# Shaping a minibinder for cytokinin riboside 5'-monophosphate phosphoribohydrolase

Target sequence: MHQRKAEMAKHSDAFIALPGGYGTLEELLEVITWAQLGIHDKPVGLLNVDGYYNTFLTFIDKAVEEGFISPKARHIIVSAPTAKDLVKKMEEAKRKE

Starting binder sequence: MSERRMEELQEILELARELNKLVPGTSIFLLLDFGDDDDDDKIRVRADFYDSGDEREFIYHRGDDLEEFKREMLDFFERRARQ

Computed backbone of the complex, before any changes:
């Protein structure tokens, strides 16, 4: 195996998570943390099919309300219910930094 | 990203969603590198199979054959689903 996948995720320009479990969440949060540290400034996308990530996003919003996540850091996450909408949203977020 | 590149990403993401349903217990995510050169502009599809700890990555460079790339992923996941 020629490439270390976790290291590649840290250096990528964007990340999109599909519905998944603990492994998906672990990678997602790692990439979000790199964005907070300024290693990259590109959005992190969630493909929110059938509302799969709604509860997660509600928890993140609660963390913002409680002061554990800054309002700026909340905007690292971009979500949409379809691939088409997500791709458009991520491209728009890239332009507005 | 160009309109063509956005369409390719959409197609790959849609396929990845279907493959995610095909093999339960799989995490799939995409990593995007934007670049001016073909070697630097890639869409990477990473699959982790958490029952086994196995990992697989499929890399689509600008200029690659999209239908061939999609077929490679589909063939791999279909074989996995039979196990």

The site on this rosid enzyme centres on a strand, Asp13 to Ala17, with the loop after it and nearby helices. The 83-residue binder pairs its first strand with the target's through backbone hydrogen bonds and lays its first helix across target Ile16, Leu18, Leu47, Ala83 and Val87.

All structures and effects here come from computational prediction and scoring of the interface, not from measurement. Each variant is built on the current lead, initially the starting binder.

## 1. Binder positions 13 and 34

Helix residue Leu13 nestles among target Ile16, Leu18, Leu47 and Ala83, while loop residue Phe34 meets target Asp13 and Lys94. What do Leu13 to Met and Phe34 to Lys do?

Predicted affinity falls sharply. Met13 loses target Leu18 and Leu47, and Lys34 loses target Lys94. Poorer packing at either position could be responsible.

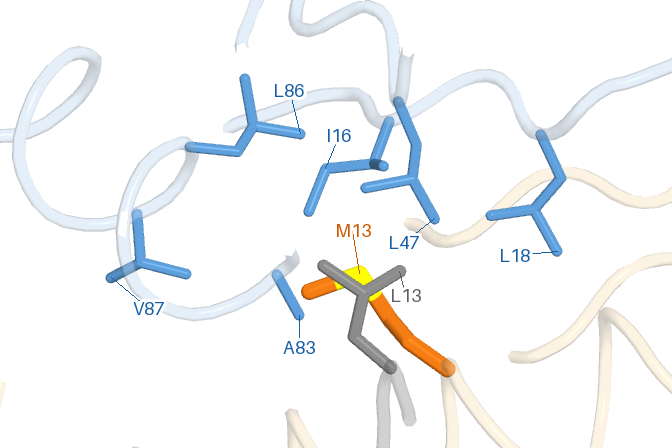
Leu13 to Met near target Ile16, Leu18, Leu47 and Ala83, with the old side chain gray, the new one orange and target residues blue. Here and below, any dashes link polar atoms that lie close in one sampled model; a bond that most other predictions lack is treated as absent in the text.

## 2. Binder positions 28 and 30

In the strand, Ile28 and Leu30 pair their backbones with target Leu18 and Ile16, respectively. How do Ile28 to Phe and Leu30 to Phe fare?

The variant scores below the current lead. Both rings touch target Leu18, but position 28 loses its backbone hydrogen bond, suggesting disturbed strand pairing.

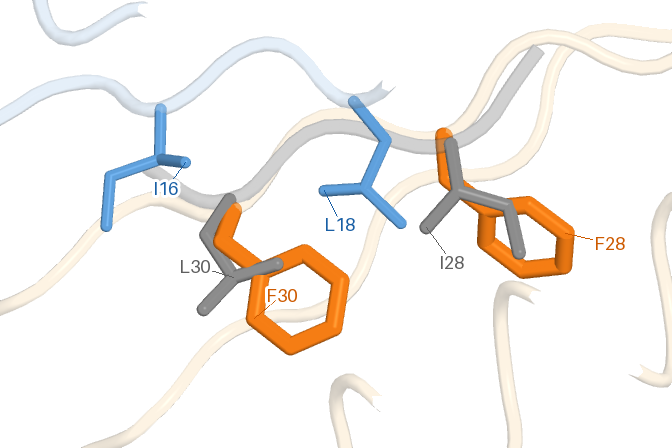
Ile28 to Phe and Leu30 to Phe beside target Ile16 and Leu18.

## 3. Binder positions 1 and 44

The backbone of Met1 hydrogen-bonds to target Glu91, and second-strand Arg44 bonds to target Ser12. What follows from Met1 to Val and Arg44 to Asn?

The pair is predicted to impair binding severely. Val1 only grazes target Lys94, Asn44 has no lasting partner, and binder Leu13 slips off target Leu18 and Leu47. These losses may add up.

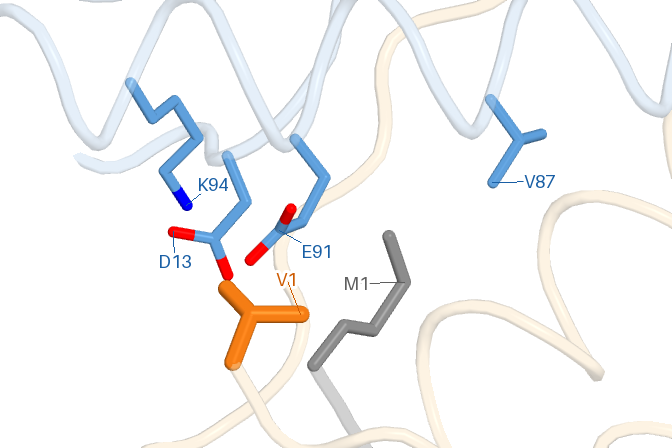
Met1 to Val, with target Val87, Glu91 and Lys94.

## 4. Binder positions 10 and 62

Helix residue Gln10 rests against target Ala83 and Lys84, whereas loop residue Arg62 has no regular target contact. Do Gln10 to Glu and Arg62 to Pro help or hurt?

They are expected to hurt. Glu10 only brushes those partners, Pro62 stays out of the interface, and binder Leu9 leaves target Val87. The helix may sit less well, despite a new salt bridge from binder Glu3 to target Lys84.

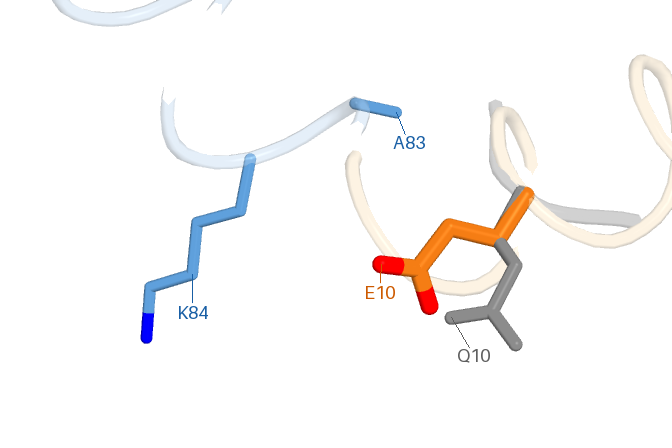
Gln10 to Glu near target Ala83 and Lys84, with the old binder laid onto the new pose.

## 5. Binder positions 1 and 10

With Met1 bonded to target Glu91 and Gln10 against target Ala83 and Lys84, what comes of Met1 to Tyr and Gln10 to Trp?

This variant scores far below the current lead. Tyr1 keeps the backbone bond and adds target Val87, but Trp10 hardly reaches target Ala83 and loses Lys84. The indole may fit poorly, though the contacts do not explain so large a drop.

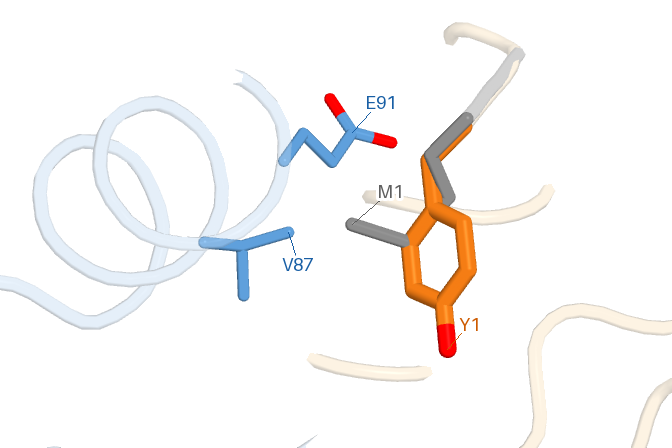
Met1 to Tyr near target Val87 and Glu91, with the old binder superimposed on the new pose.

## 6. Binder positions 27 and 33

At opposite ends of the strand, Ser27 hydrogen-bonds to target Thr24, and Asp33 bonds to target Ser12 near the like-charged target Asp13. What do Ser27 to Asp and Asp33 to Ser change?

Predicted affinity stays about level, and neither mutation is kept. Asp27 adds a bond to the backbone of target Gly21. Ser33 removes the charge repulsion but loses the bond to target Ser12, so gains and losses may cancel.

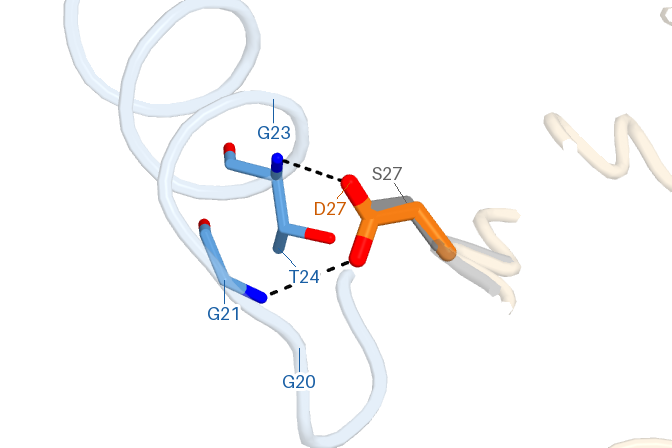
Ser27 to Asp among target Gly20, Gly21, Gly23 and Thr24.

## 7. Binder positions 29 and 34

Strand residue Phe29 lies against target Phe15 and Glu27, and Phe34 against target Asp13 and Lys94. How do Phe29 to Val and Phe34 to Tyr fare?

They are predicted to improve binding, and this variant becomes the current lead. Val29 keeps target Phe15 but leaves target Glu27, which now forms a salt bridge with binder Arg46. Tyr34 retains the old contacts. Removing the ring at 29 plausibly lets the charges meet, although either mutation could contribute.

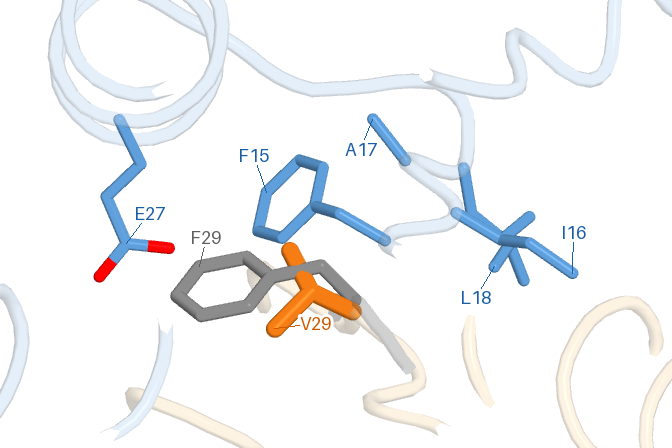
Phe29 to Val beside target Phe15 and Glu27.

## 8. Binder positions 20 and 57

Helix residue Asn20 touches target Leu18, and third-strand Glu57 skims target Met8. What happens with Asn20 to Phe and Glu57 to Asp?

The combination is predicted to be very harmful. No reliable pose emerges, so contacts cannot supply a reason.

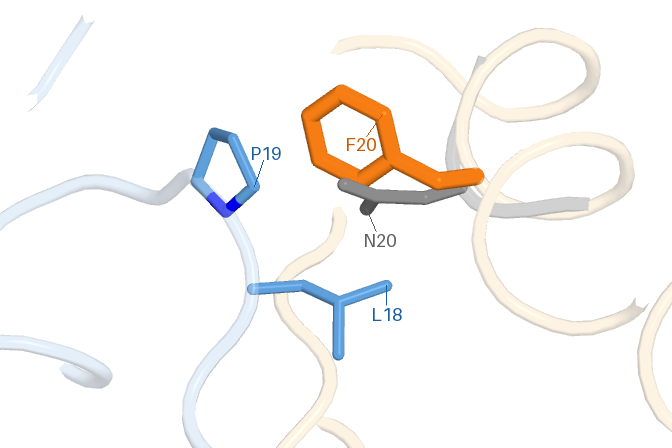
Asn20 to Phe, with target Leu18 and Pro19.

## 9. Binder positions 13 and 28

Leu13 sits among target Ile16, Leu18, Leu47 and Ala83, and Ile28 both touches and pairs with target Leu18. Where do Leu13 to Met and Ile28 to Val place the design?

It scores far below the current lead. Met13 keeps only target Ile16 and Ala83, Val28 loses the backbone bond, and binder Arg46 loses its salt bridge. Loosening helix and strand together around target Leu18 is a likely cause.

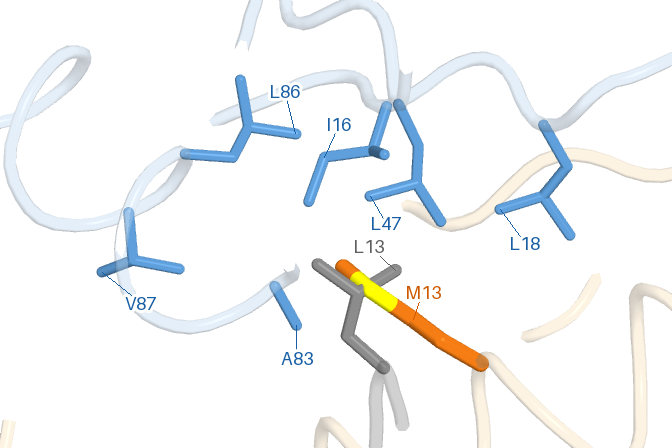
Leu13 to Met amid target Ile16, Leu18, Leu47 and Ala83.

## 10. Binder positions 20 and 27

Asn20 contacts target Leu18, and Ser27 hydrogen-bonds to target Thr24. What is the effect of Asn20 to Gln and Ser27 to Asp?

Predicted affinity rises, and both mutations join the current lead. The longer Gln20 hydrogen-bonds to the backbone of target Pro19. Asp27 keeps target Thr24, touches Gly20 and bonds to the Gly21 backbone; exposed amides in glycine-rich loops often suit a carboxylate. Since Asp27 brings no net gain in variant 6, the benefit may depend on Gln20 or the surrounding sequence.

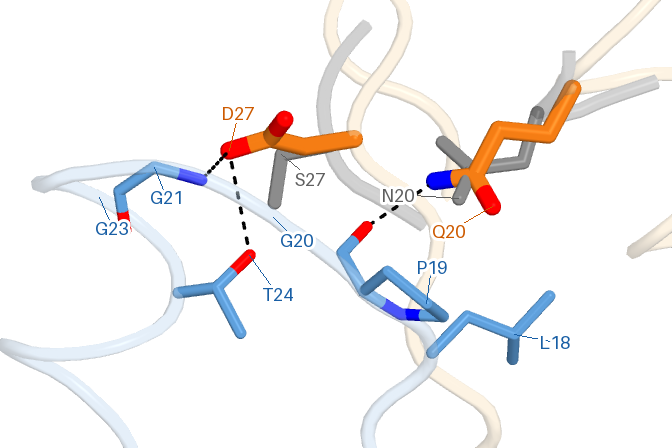
Asn20 to Gln and Ser27 to Asp along target Pro19, Gly20, Gly21 and Thr24.

## 11. Binder positions 10 and 32

Gln10 meets target Ala83 and Lys84, while strand residue Leu32 pairs with target Asp13 and Ala14. Do Gln10 to Ser and Leu32 to Tyr make a difference?

They are predicted to be harmless but are not carried forward. Ser10 retains target Lys84. Tyr32 reaches target Ile16 and Met90 but gives up the backbone bond to Asp13, so extra packing may offset weaker pairing.

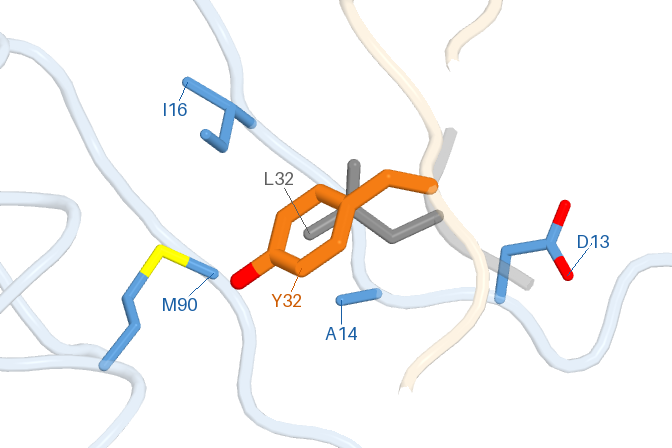
Leu32 to Tyr near target Asp13, Ala14, Ile16 and Met90.

## 12. Binder positions 13 and 30

Leu13 occupies the target's Ile16, Leu18, Leu47 and Ala83 cluster, and Leu30 pairs with target Ile16. What results from Leu13 to Met and Leu30 to Ala?

Predicted affinity falls. Ala30 preserves its backbone bond, but Met13 touches only target Ala83. Methionine sheds contacts each time it appears here, suggesting that branched leucine fits better, although the mutation is never tested alone.

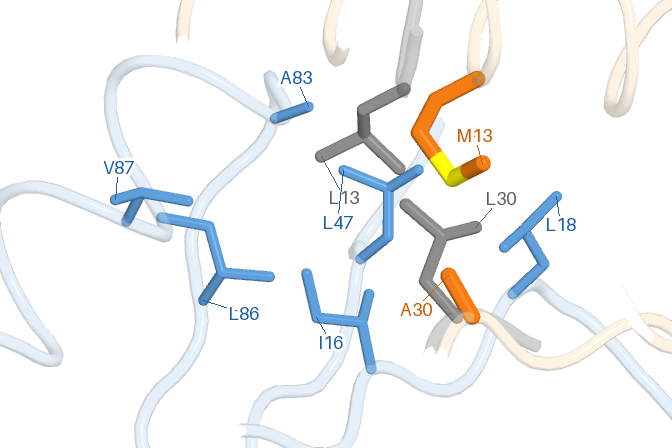
Leu13 to Met and Leu30 to Ala, with target Ile16, Leu18, Leu47 and Ala83.

## 13. Binder positions 20 and 30

Gln20 and Leu30 hydrogen-bond to the backbones of target Pro19 and Ile16, respectively. How does the design respond to Gln20 to Met and Leu30 to Trp?

These mutations are expected to hurt badly. Both new residues touch target Leu18, and Met20 also meets target Pro19, but both hydrogen bonds vanish. Methionine lacks glutamine's side-chain donor, and the bulky tryptophan probably pries the strands apart.

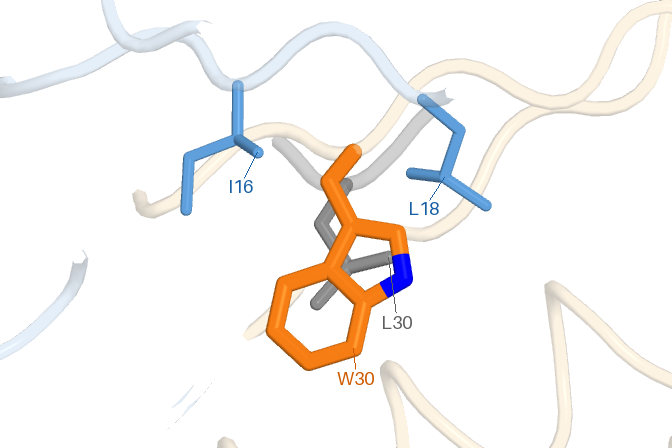
Leu30 to Trp beside target Ile16 and Leu18.

## 14. Binder positions 30 and 50

Leu30 pairs with target Ile16, and loop residue Tyr50 just brushes target Tyr22. What do Leu30 to Met and Tyr50 to Gln do?

The variant scores about level with the current lead, which stays. Met30 keeps the backbone bond and adds target Leu18, while Gln50 makes no persistent contact. A flexible chain seems to fit at 30, and Tyr50 probably contributes little.

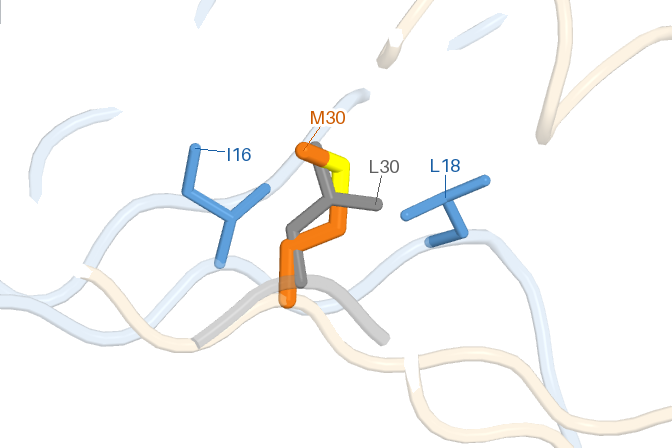
Leu30 to Met next to target Ile16 and Leu18.

## 15. Binder positions 20 and 31

Gln20 bonds to target Pro19, and strand residue Leu31 leans on target Phe15. Are Gln20 to Leu and Leu31 to Ala helpful, harmless or harmful?

They are predicted to be harmful. Leu20 trades the hydrogen bond for contact with target Leu18, Ala31 touches target Met8 instead of Phe15, and binder Arg46 loses its salt bridge. Lost polar contacts and reduced hydrophobic cover could both matter.

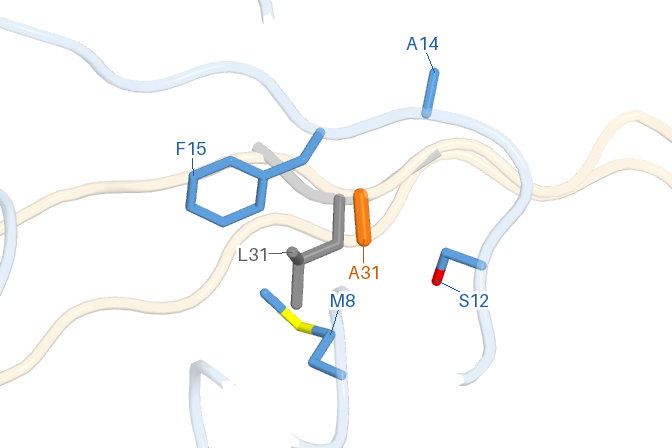
Leu31 to Ala near target Met8 and Phe15.

## 16. Binder positions 10 and 29

Gln10 lies against target Ala83 and Lys84, and Val29 against target Phe15. What follows from Gln10 to Leu and Val29 to Tyr?

Together they are predicted to impair binding. Both positions keep their partners and Tyr29 adds target Glu27, but the binder's helix loses target Leu47 and Val49. A ring at 29 may crowd the interface, consistent with variant 7, though Leu10 could share the blame.

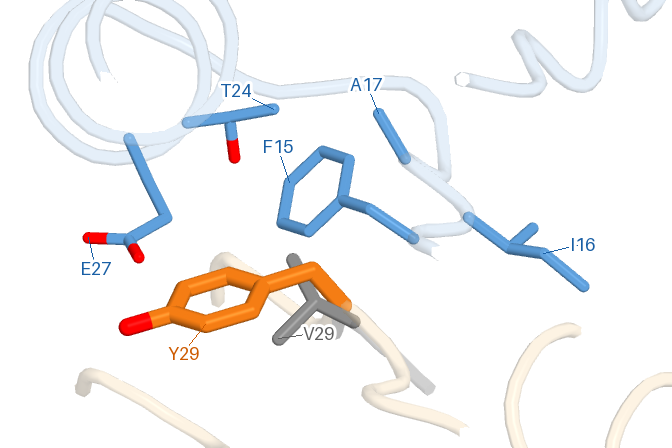
Val29 to Tyr beside target Phe15 and Glu27.

## 17. Binder positions 6 and 13

On the helix, Met6 covers target Val87 and Glu91, and Leu13 meets target Ile16, Leu18, Leu47 and Ala83. How do Met6 to Tyr and Leu13 to Trp fare?

Predicted affinity falls steeply, and the binder cannot be placed with confidence. The rings may overfill this face of the helix, but there are no dependable contacts to confirm it.

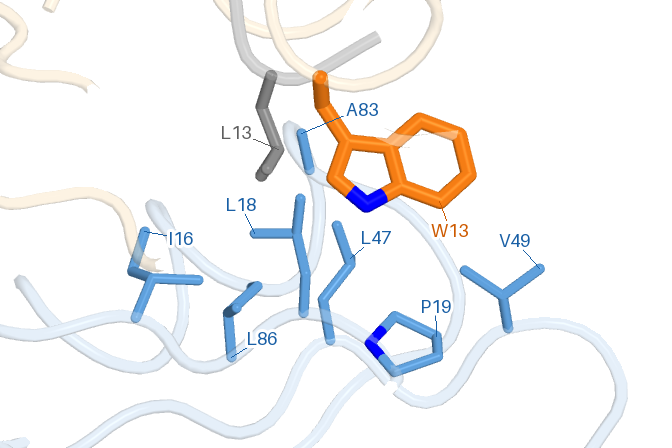
Leu13 to Trp, with target Ile16, Leu18, Leu47 and Ala83.

## 18. Binder positions 30 and 32

Leu30 pairs with target Ile16, and Leu32 with target Asp13 and Ala14. What comes of Leu30 to Val and Leu32 to Val?

Predicted affinity hardly moves, and the current lead is retained. Both valines preserve the backbone bonds, perhaps because valine suits strands. Binder Leu13 loses target Leu18 and Leu47, so that loss is not always costly.

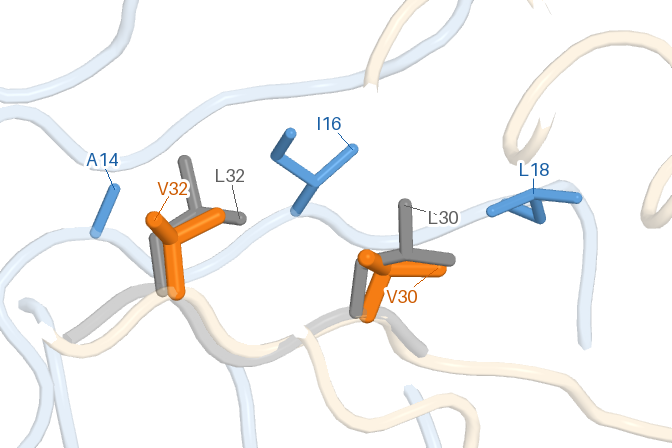
Leu30 to Val and Leu32 to Val along target Ala14, Ile16 and Leu18.

## 19. Binder positions 28 and 30

Ile28 touches and pairs with target Leu18, while Leu30 pairs with target Ile16. What happens with Ile28 to Val and Leu30 to Phe?

The variant scores below the current lead. The pose shifts: Phe30 now pairs with target Leu18, Val28 only skims target Thr24, and binder Asp27 loses target Gly20 and Gly21. The strand appears to slip out of its former register.

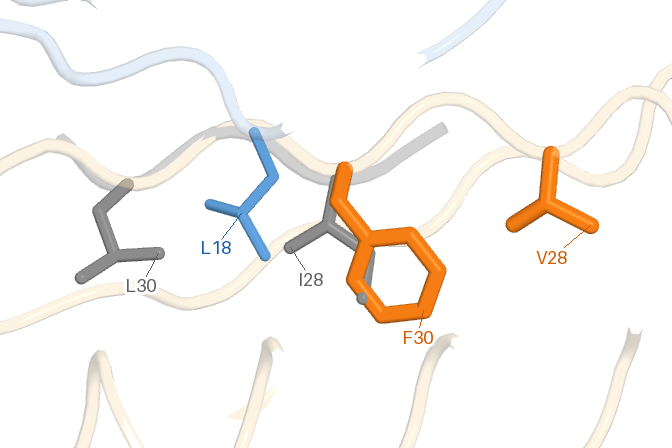
Ile28 to Val and Leu30 to Phe near target Leu18, with the old binder laid onto the new pose.

## The best design and what the target favors

Variant 10 is the best overall and scores far above the start, with a confidently predicted interface. It carries Asn20 to Gln, Ser27 to Asp, Phe29 to Val and Phe34 to Tyr.

Final binder sequence: MSERRMEELQEILELARELQKLVPGTDIVLLLDYGDDDDDDKIRVRADFYDSGDEREFIYHRGDDLEEFKREMLDFFERRARQ

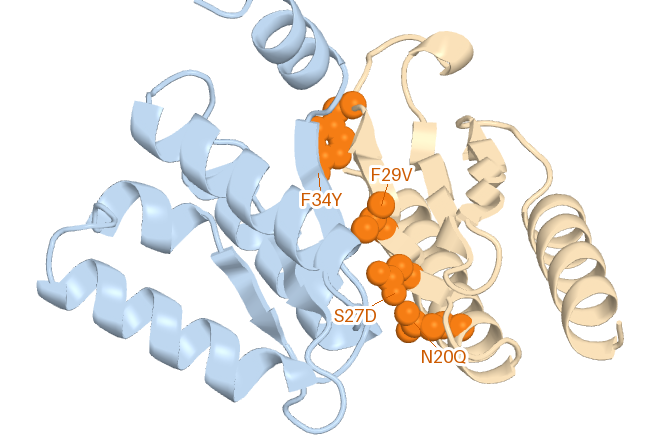
The final complex, with the target pale blue, the binder pale orange and side chains that differ from the start as orange spheres.

Because mutations come in pairs, preferences at single positions are inferences. The predictions favor intact backbone pairing from binder positions 28, 30 and 32 to target Leu18, Ile16, Ala14 and Asp13. Isoleucine is preferred at 28, position 30 accepts leucine, methionine or valine, and 32 accepts leucine, valine or tyrosine. On the binder's helix, Leu13 suits the target's hydrophobic cluster, with binder Met6 and Leu9 covering target Val87.

Around this core, the predictions favor binder Gln20 and Asp27 hydrogen-bonding to the target's Pro19 to Thr24 stretch. They also favor binder Val29 and Leu31 on target Phe15, room for binder Arg46 to reach target Glu27, and an aromatic residue at binder position 34.

The binder changes to avoid, judging by the lower-scoring variants, are methionine or tryptophan at 13, hydrophobic residues at 20, rings at 28, 29 or 30, and replacements for Met1. Trimming Ile28 to Val, or Leu30 or Leu31 to Ala, also accompanies lower predicted affinity.